The target is an AAA family ATPase from unclassified Caldilineaceae.

Target sequence: MQHPLIKVVGVSAAGKSTLVATLEQLGMRARCTGQEHSYVKDMWRRLHPPDILIYLHADLGTQLSRRPWGRYTEAGHREELARLAHALAHADLVIETSPMTKQEVVQTVRRFLDDRHTSNIRCASQG

Starting nanobody (VHH), numbered sequentially along the chain: DVQLQASGGGSVQAGGSLRLSCVASQNVLGSPVLGWYRQVPGSQRERVALILDDITAYAGSVEGRFTISRDNAKNSIYLQMNNLKPEDSAVYYCRAENKHDYWGQGTQVTVSS

The predicted pose of the binder on its target:
């Protein structure tokens, strides 16, 4: 049975690598992409367009709290957001992770995927 | 238990404007993701606009014509819709999401040629 390709984008320290690792452990096809570092506005879809795009957000305070050695600045945060603008507009799921635990983020993603799978089955059966 | 009340829909000729409002029964507009969606019968709801903290994003079909905003003092989210086209006709729903997902009941927008 073929699994959809999931790509995860978002600002630095939003939890992309952790989410991808967790989804892969659950048997899903998931990848990070470095959209926040790209001058190509839609890099996330170029070579291998995903079936599902997940956007993870974290505010600057959370970036600094999660990765103090990253030395994130307001200007750097705005630059990452600008590079992510196209992905945000096309995301299937947008999560603000700042007030969430890693478990809550995973639960949100799993609920979204379960609902999407159920909806696709119902739409297909209707013809 | 949060309720979102959407209003401001109606009939308008193509090229016209409408402003949709969505009032929350509680202070949930601090929710990190606020949005407006629309649905034509027989189709899935599509997102037309969202606010993520201070960031706005729009569907390509409405960019430059629609503006989402919020007023935390009035517990309200707005959608200013300008230069309306017949294909903008739909039921419009507001949404506030974080750990929980709250939807308004919808307000009908009808754009005639």
């Amino acid at each position: 049975m073929q699994h959809p390709l999931i790509k995860v984008v978002g600002v630095s320290a939003a939890g992309k690598s952790t989410l991808v690792a967790t989804l892969e452990q659950l048997g899903m096809r998931a990848r990070c992409t470095g959209q926040e570092h790209s001058y190509v506005k839609d890099m996330w879809r170029r070579l291998h367009p995903p079936d599902i795009l997940i956007y993870l957000h974290a505010d600057l305070g959370t970036q600094l709290s999660r990765r103090p050695w990253g030395r994130y600045t307001e200007a750097g945060h705005r630059e990452e957001l600008a590079r992510l603008a196209h992905a945000l507009a096309h995301a299937d799921l947008v999560i603000e992770t700042s007030p969430m635990t890693k478990q809550e983020v995973v639960q949100t993603v799993r609920r979204f995927l379960d609902d999407r799978h159920t909806s696709n089955i119902r739409c297909a059966s209707q013809g | 238990d949060v309720q979102l009340q959407a209003s401001g829909g109606g009939s308008v000729q193509a090229g016209g404007s409408l402003r949709l409002s969505c009032v929350a029964s509680q202070n949930v507009l601090g929710s990190p993701v606020l949005g407006w969606y629309r649905q034509v019968p027989g189709s899935q709801r599509e997102r037309v606009a969202l606010i993520l903290d201070d960031i706005t994003a729009y569907a390509g079909s409405v960019e430059g014509r629609f503006t989402i905003s919020r007023d935390n003092a009035k517990n309200s989210i707005y959608l200013q819709m300008n230069n309306l086209k017949p294909e903008d006709s739909a039921v419009y729903y507001c949404r506030a999401e974080n750990k929980h997902d709250y939807w308004g009941q919808g307000t009908q927008v009808t754009v005639s040629s």

However plausible they look, the structures and binding effects described here are computed, and none has been measured.

What happens when the binder's CDR2 is edited from aspartate 53 to glutamate? Predicted binding is essentially unchanged from the starting design, which remains the reference, meaning the best design so far. Asp53 sits near a like charge, the target's Glu96. The longer glutamate hydrogen bonds to target His57 and His77 and touches Leu81. These gains may be offset elsewhere, since binder Leu52 leaves target Val94 and binder Lys99 loses its backbone hydrogen bond to target Arg111.

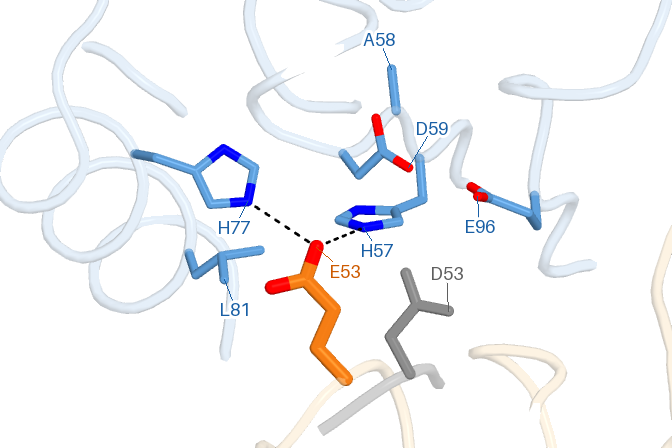
Aspartate 53 to glutamate, with the old side chain gray, the new one orange, and target residues including His57, His77, Leu81 and Glu96 blue. Each close-up shows one of several predicted models, with close polar atoms joined by dashes; the discussion ignores those that don't recur across predictions.

How does a candidate fare with two CDR2 edits, leucine 52 to valine and isoleucine 55 to valine? The calculation strongly disfavors it. In the reference, Leu52 lies against the target's Tyr55, His57, Leu88 and Val94, while Ile55 meets target Leu81. Each valine is one carbon smaller than the residue it replaces, but this candidate cannot be placed reliably on the target, so there are no new contacts to explain the result.

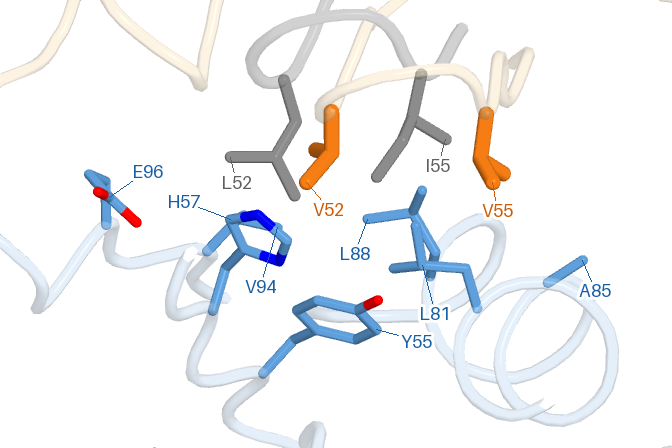
Leucine 52 to valine and isoleucine 55 to valine, with target Tyr55, His57, Leu81, Leu88 and Val94.

Does changing glutamate 97 to alanine in CDR3 matter? It leaves predicted binding about where it was, and the reference stands. Glu97 only grazes the target's Val94, and alanine makes no consistent contact. Binder Ala57 also slips off target Ala89, at no evident cost. The acidic side chain seems to contribute little.

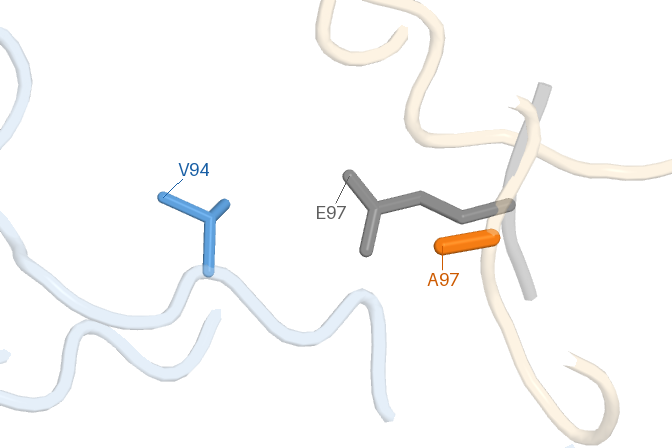
Glutamate 97 to alanine, beside target Val94.

What about proline 32 to asparagine, in CDR1? Predicted binding is improved, and this candidate becomes the reference. The contacts do not show why: Pro32 rests against the target's Glu96, Asn32 has no lasting partner, and binder Leu52 loses touch with target Val94. Proline restricts the backbone, so one possibility is that replacing it lets the loop settle more comfortably.

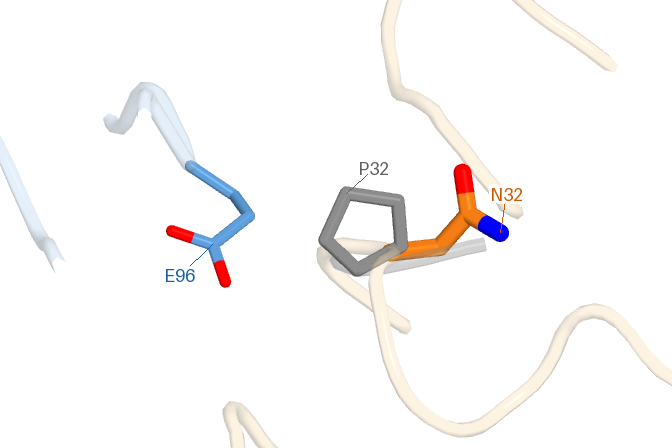
Proline 32 to asparagine, beside target Glu96.

With Asn32 in place, what follows from valine 33 to isoleucine in CDR1 together with asparagine 98 to threonine in CDR3? Predicted binding is much weaker. Ile33 keeps valine's contacts with the target's Val94 and Glu96 and adds Ile95 on the same strand, while binder Leu52 gains target Tyr55. Asn98 brushes target Glu96, Pro99 and Met100, whereas Thr98 brushes only Pro99. These contacts hardly account for so large a drop, and neither edit can be singled out.

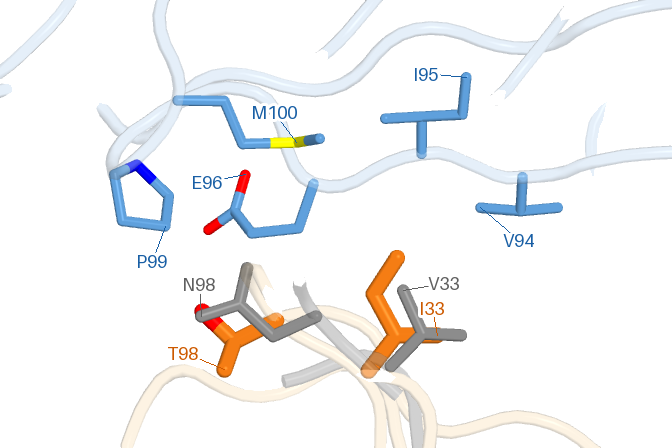
Valine 33 to isoleucine and asparagine 98 to threonine, with target Val94, Ile95, Glu96, Pro99 and Met100.

What is the effect of serine 31 to leucine, in CDR1? The calculation has no real preference, so serine stays. Ser31 makes glancing contact with the target's Glu96 and Pro99, and leucine settles against Pro99. A nonpolar side chain is a natural partner for a proline ring, but this contact appears to be worth little.

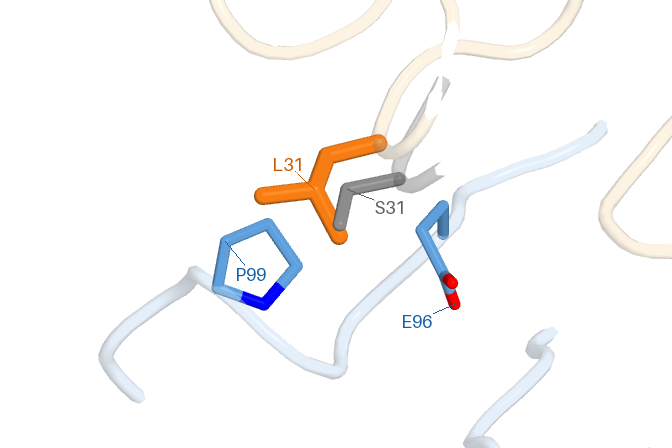
Serine 31 to leucine, with target Glu96 and Pro99.

How does the binder respond to valine 33 to threonine? This edit is expected to hurt. Val33 sits firmly on the target's Val94 and Glu96, which Thr33 only skims. Threonine has nearly the shape of valine but carries a hydroxyl in place of a methyl group, which suggests that this stretch of target strand prefers a nonpolar partner.

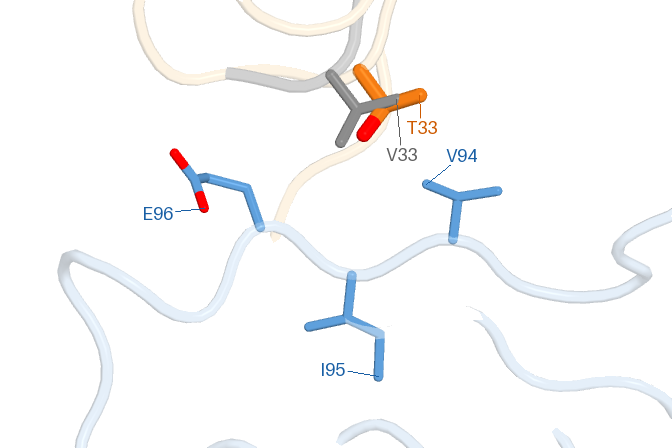
Valine 33 to threonine, with target Val94, Ile95 and Glu96.

What does asparagine 98 to phenylalanine do in CDR3? It reduces predicted binding. Where Asn98 lightly touches the target's Glu96, Pro99 and Met100, the aromatic ring lies against Pro99 and Met100 in a target loop. The pairing looks chemically reasonable, so the cost may lie in accommodating a bulky side chain within CDR3.

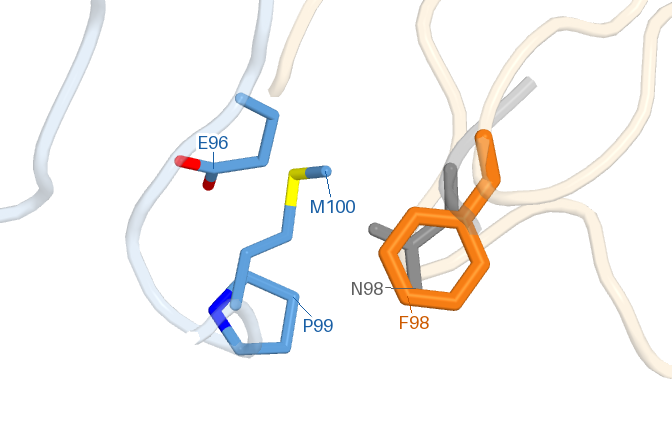
Asparagine 98 to phenylalanine, with target Glu96, Pro99 and Met100.

And if the edit is leucine 52 to proline, in CDR2? The candidate is disfavored by the calculation. In the current reference Leu52 leans on the target's His57. Proline meets target Leu88 instead, and binder Asp53 takes up contact with His57. Meanwhile the binder's Leu50 and Ile55 both come away from Leu88, plausibly because proline's constrained backbone reshapes the loop that holds them there.

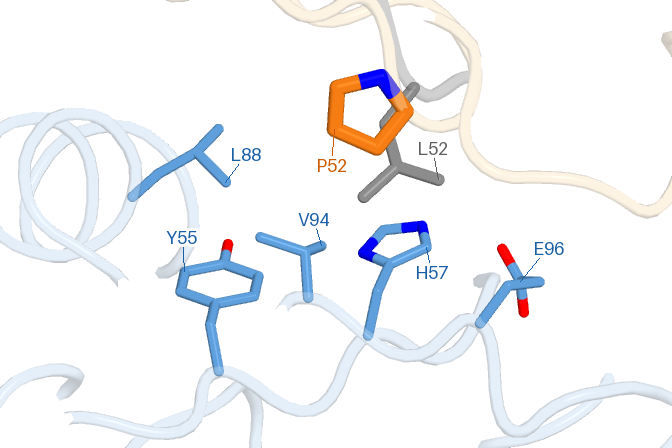
Leucine 52 to proline, with target Tyr55, His57, Leu88, Val94 and Glu96.

What comes of tyrosine 58 to arginine, further along CDR2? Predicted binding is weaker. Both side chains make only marginal contact with the target's Ala89, so the interface offers no clear explanation. The tyrosine may support the binder's own structure, or the added positive charge may be unwelcome.

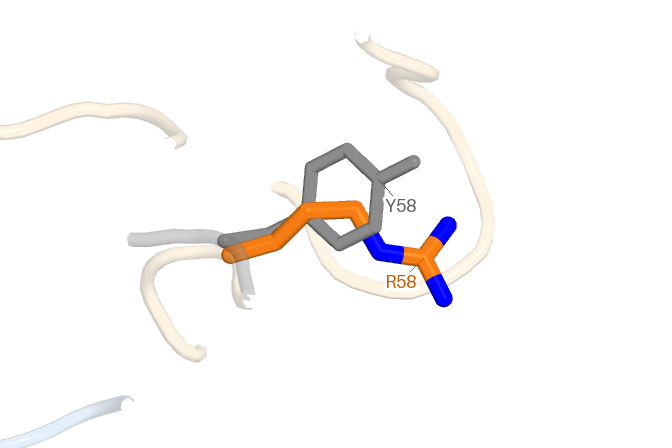
Tyrosine 58 to arginine, with no target residue near enough to be drawn.

How does a candidate with leucine 50 to tyrosine in CDR2 compare? Its predicted binding is greatly reduced. Leu50 makes a hydrophobic contact with Leu88, on a target helix, whereas the tyrosine candidate has no dependable modelled position on the target. A large, rigid ring with a polar tip may not fit the space that leucine fills.

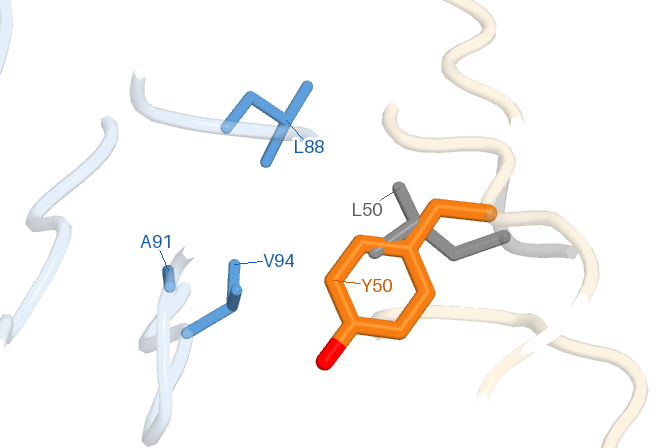
Leucine 50 to tyrosine, with target Leu88, Ala91 and Val94.

What if valine 33 to isoleucine is combined with aspartate 53 to glutamate? Predicted binding is about the same, and neither edit is kept. Ile33 again adds the target's Ile95 to Val94 and Glu96. Asp53 only grazes target His57 and Asp59, while Glu53 hydrogen bonds to His57 and His77. Binder Asp54 gains a salt bridge with target Arg78, and binder Leu52 gains target Tyr55 and Leu88, but binder Lys99 no longer nestles against target Glu104. Gains and costs seem to cancel, though each edit's share is unknown.

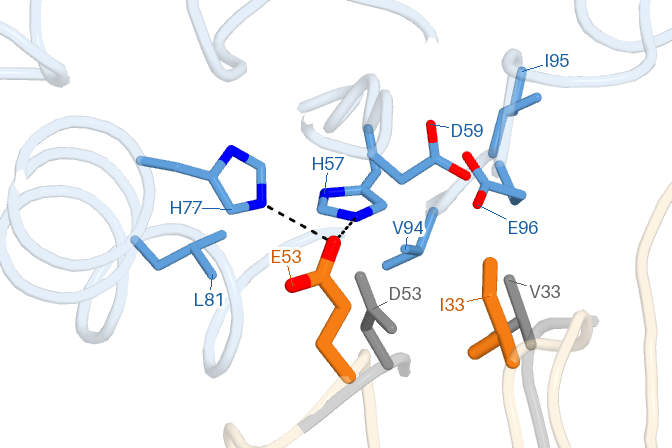
Valine 33 to isoleucine and aspartate 53 to glutamate, with target residues including His57, His77, Val94, Ile95 and Glu96.

Does serine 31 to asparagine make a difference in CDR1? Predicted binding is effectively unchanged, and the reference keeps its serine. Either polar side chain just brushes the target's Glu96 and Pro99. Taken with the leucine candidate, this points to a tolerant position at the rim of the interface.

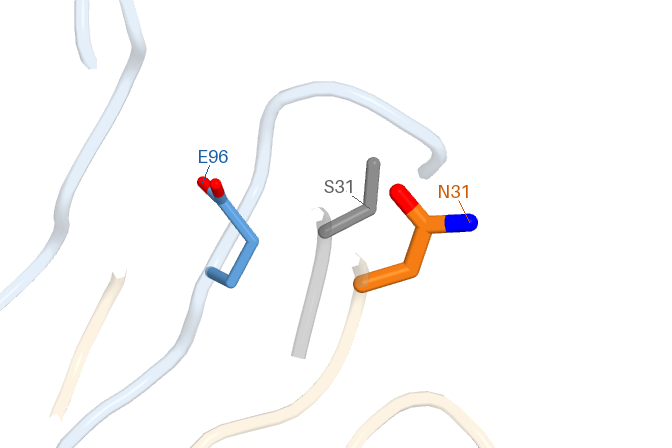
Serine 31 to asparagine, beside target Glu96.

What results from leucine 50 to methionine together with isoleucine 55 to valine? This CDR2 pair is expected to hurt considerably. Met50 retains the target's Leu88 and also reaches Val94, while Val55 touches target Leu81 and Leu88 just as Ile55 does. The contacts therefore leave the loss unexplained. A preference for leucine's shape at binder position 50 would agree with the tyrosine result, but the two edits cannot be separated here.

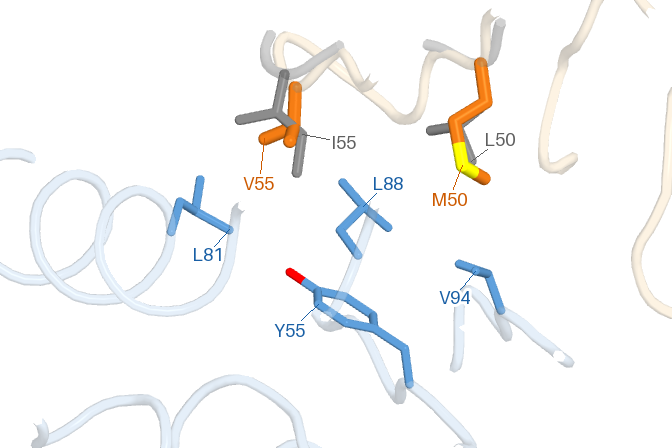
Leucine 50 to methionine and isoleucine 55 to valine, with target Tyr55, Leu81, Leu88 and Val94.

How is alanine 57 to methionine received in CDR2? The calculation disfavors it. Methionine keeps alanine's contacts with the target's Leu88 and Ala89 and extends to Ala85, and binder Leu52 gains target Tyr55, Leu88 and Val94. However, the binder's Leu50 and Ile55 both lose Leu88, as they do in the Pro52 candidate. The longer side chain may crowd its neighbours off contacts that matter more than those it adds.

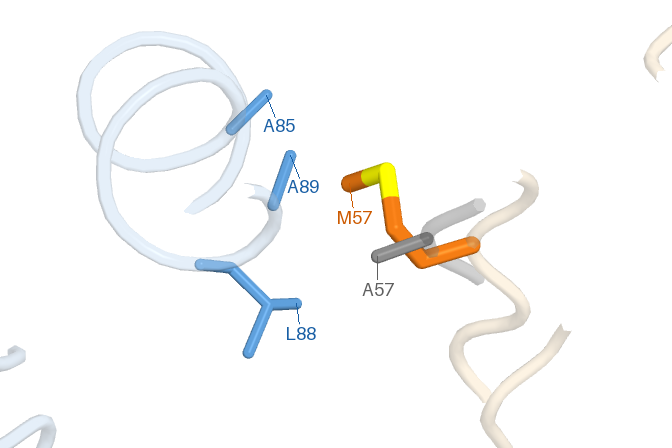
Alanine 57 to methionine, with target Ala85, Leu88 and Ala89.

What do leucine 52 to valine and isoleucine 55 to valine do in a reference that carries Asn32? Predicted binding is stronger, and both edits pass into the new reference. Leu52 rests on the target's His57, while Val52 engages His57, Val94 and Glu96. Val55 preserves isoleucine's contacts with target Leu81 and Leu88. In addition, binder Val33 gains target Ile95 and binder Asp53 closes on His57, so the smaller side chains may let the binder sit nearer the target's strands.

The same pair is strongly disfavored in the starting design, which differs only by having Pro32. The predicted value of these CDR2 edits thus depends on a residue in CDR1.

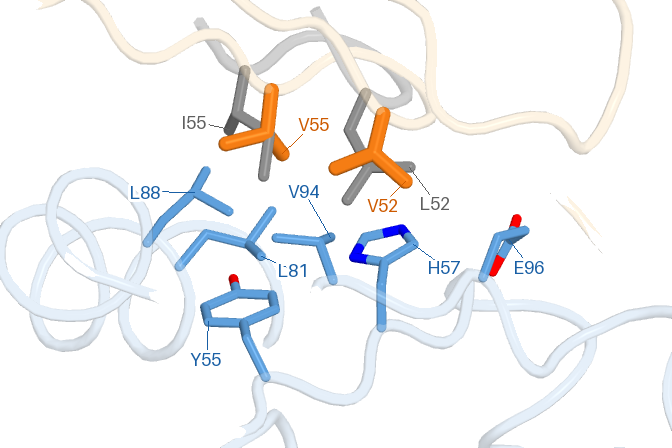
Leucine 52 to valine and isoleucine 55 to valine, with target His57, Leu81, Leu88, Val94 and Glu96.

What does valine 33 to isoleucine do by itself in this reference? It weakens predicted binding sharply. Ile33 adds the target's Glu96 to valine's contacts with Val94 and Ile95, but binder Val52 loses target Val94, and binder Lys99 loses its backbone hydrogen bond to target Arg111. The extra carbon may push other parts of the binder out of position. Any such cost seems to depend on context, since the candidate pairing Ile33 with Glu53 comes out level with its reference.

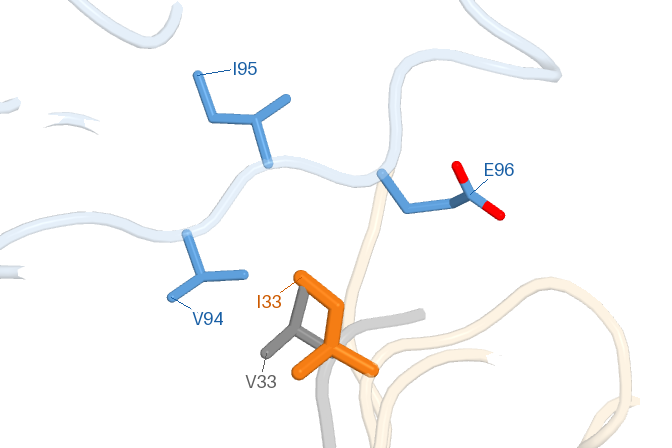
Valine 33 to isoleucine, with target Val94, Ile95 and Glu96.

How does asparagine 98 to glycine play out in CDR3? It is favored by the calculation and joins the reference. Asn98 here makes faint contacts with the target's Glu96, Pro99, Met100, Thr108 and Arg111, and glycine still skims Met100, Thr108 and Arg111. No added contact explains the gain. Glycine's small size and flexible backbone may help the neighbouring binder residue, Lys99, sit well, a reading that also fits the weaker predicted binding with phenylalanine.

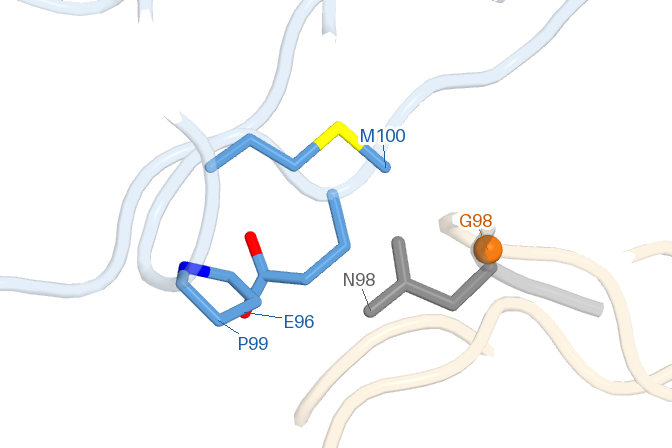
Asparagine 98 to glycine, with target Glu96, Pro99 and Met100.

The best design overall carries proline 32 to asparagine, leucine 52 to valine, isoleucine 55 to valine and asparagine 98 to glycine. Its predicted binding is much stronger than that of the starting design, and its interface is modelled with confidence.

Final sequence: DVQLQASGGGSVQAGGSLRLSCVASQNVLGSNVLGWYRQVPGSQRERVALIVDDVTAYAGSVEGRFTISRDNAKNSIYLQMNNLKPEDSAVYYCRAEGKHDYWGQGTQVTVSS

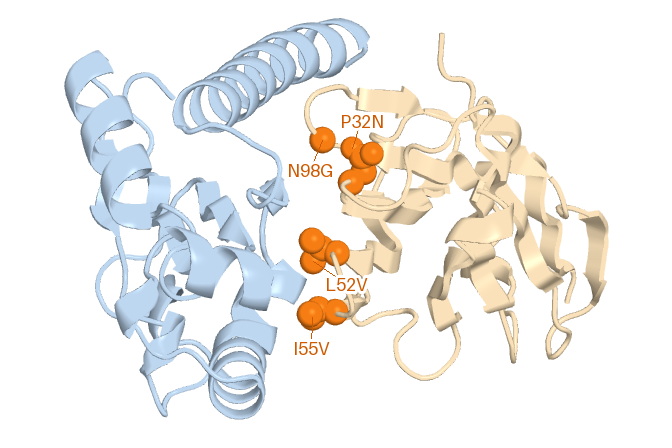
The whole final complex, with the target pale blue, the binder pale orange and the side chains that differ from the start as orange spheres.

Against this target, the predictions favor compact nonpolar side chains on two neighbouring surfaces. On the helical surface, the binder's Leu50, Val55 and Ala57 gather around target Leu88, with Val55 also meeting Leu81 and Ala57 meeting Ala89. On the strands, binder Val33 covers target Val94 and Ile95, and binder Val52 covers His57, Val94 and Glu96.

Polar contacts complete the modelled interface. Framework Arg47 hydrogen bonds to the backbone of target Ala91. Binder Asp53 hydrogen bonds to target His57 despite the nearby like charge of Asp59, and glutamate does about as well where tried. Binder Lys99 forms a salt bridge with target Glu104, lies along Met100, and makes hydrogen bonds involving backbone atoms with Pro99 and Arg111. Arg47 and Lys99 are never edited, so their importance is inferred from structure alone.

The predictions also favor asparagine over proline at binder position 32 and glycine at 98, though neither makes firm contact, and they favor the valines at 52 and 55 only with Asn32 present. Positions 31 and 97 tolerate the edits tried. The calculation argues against threonine or isoleucine at 33, replacing Leu50 or Tyr58, proline at 52, and bulky side chains at 57 or 98, even when the larger residue touches more of the target.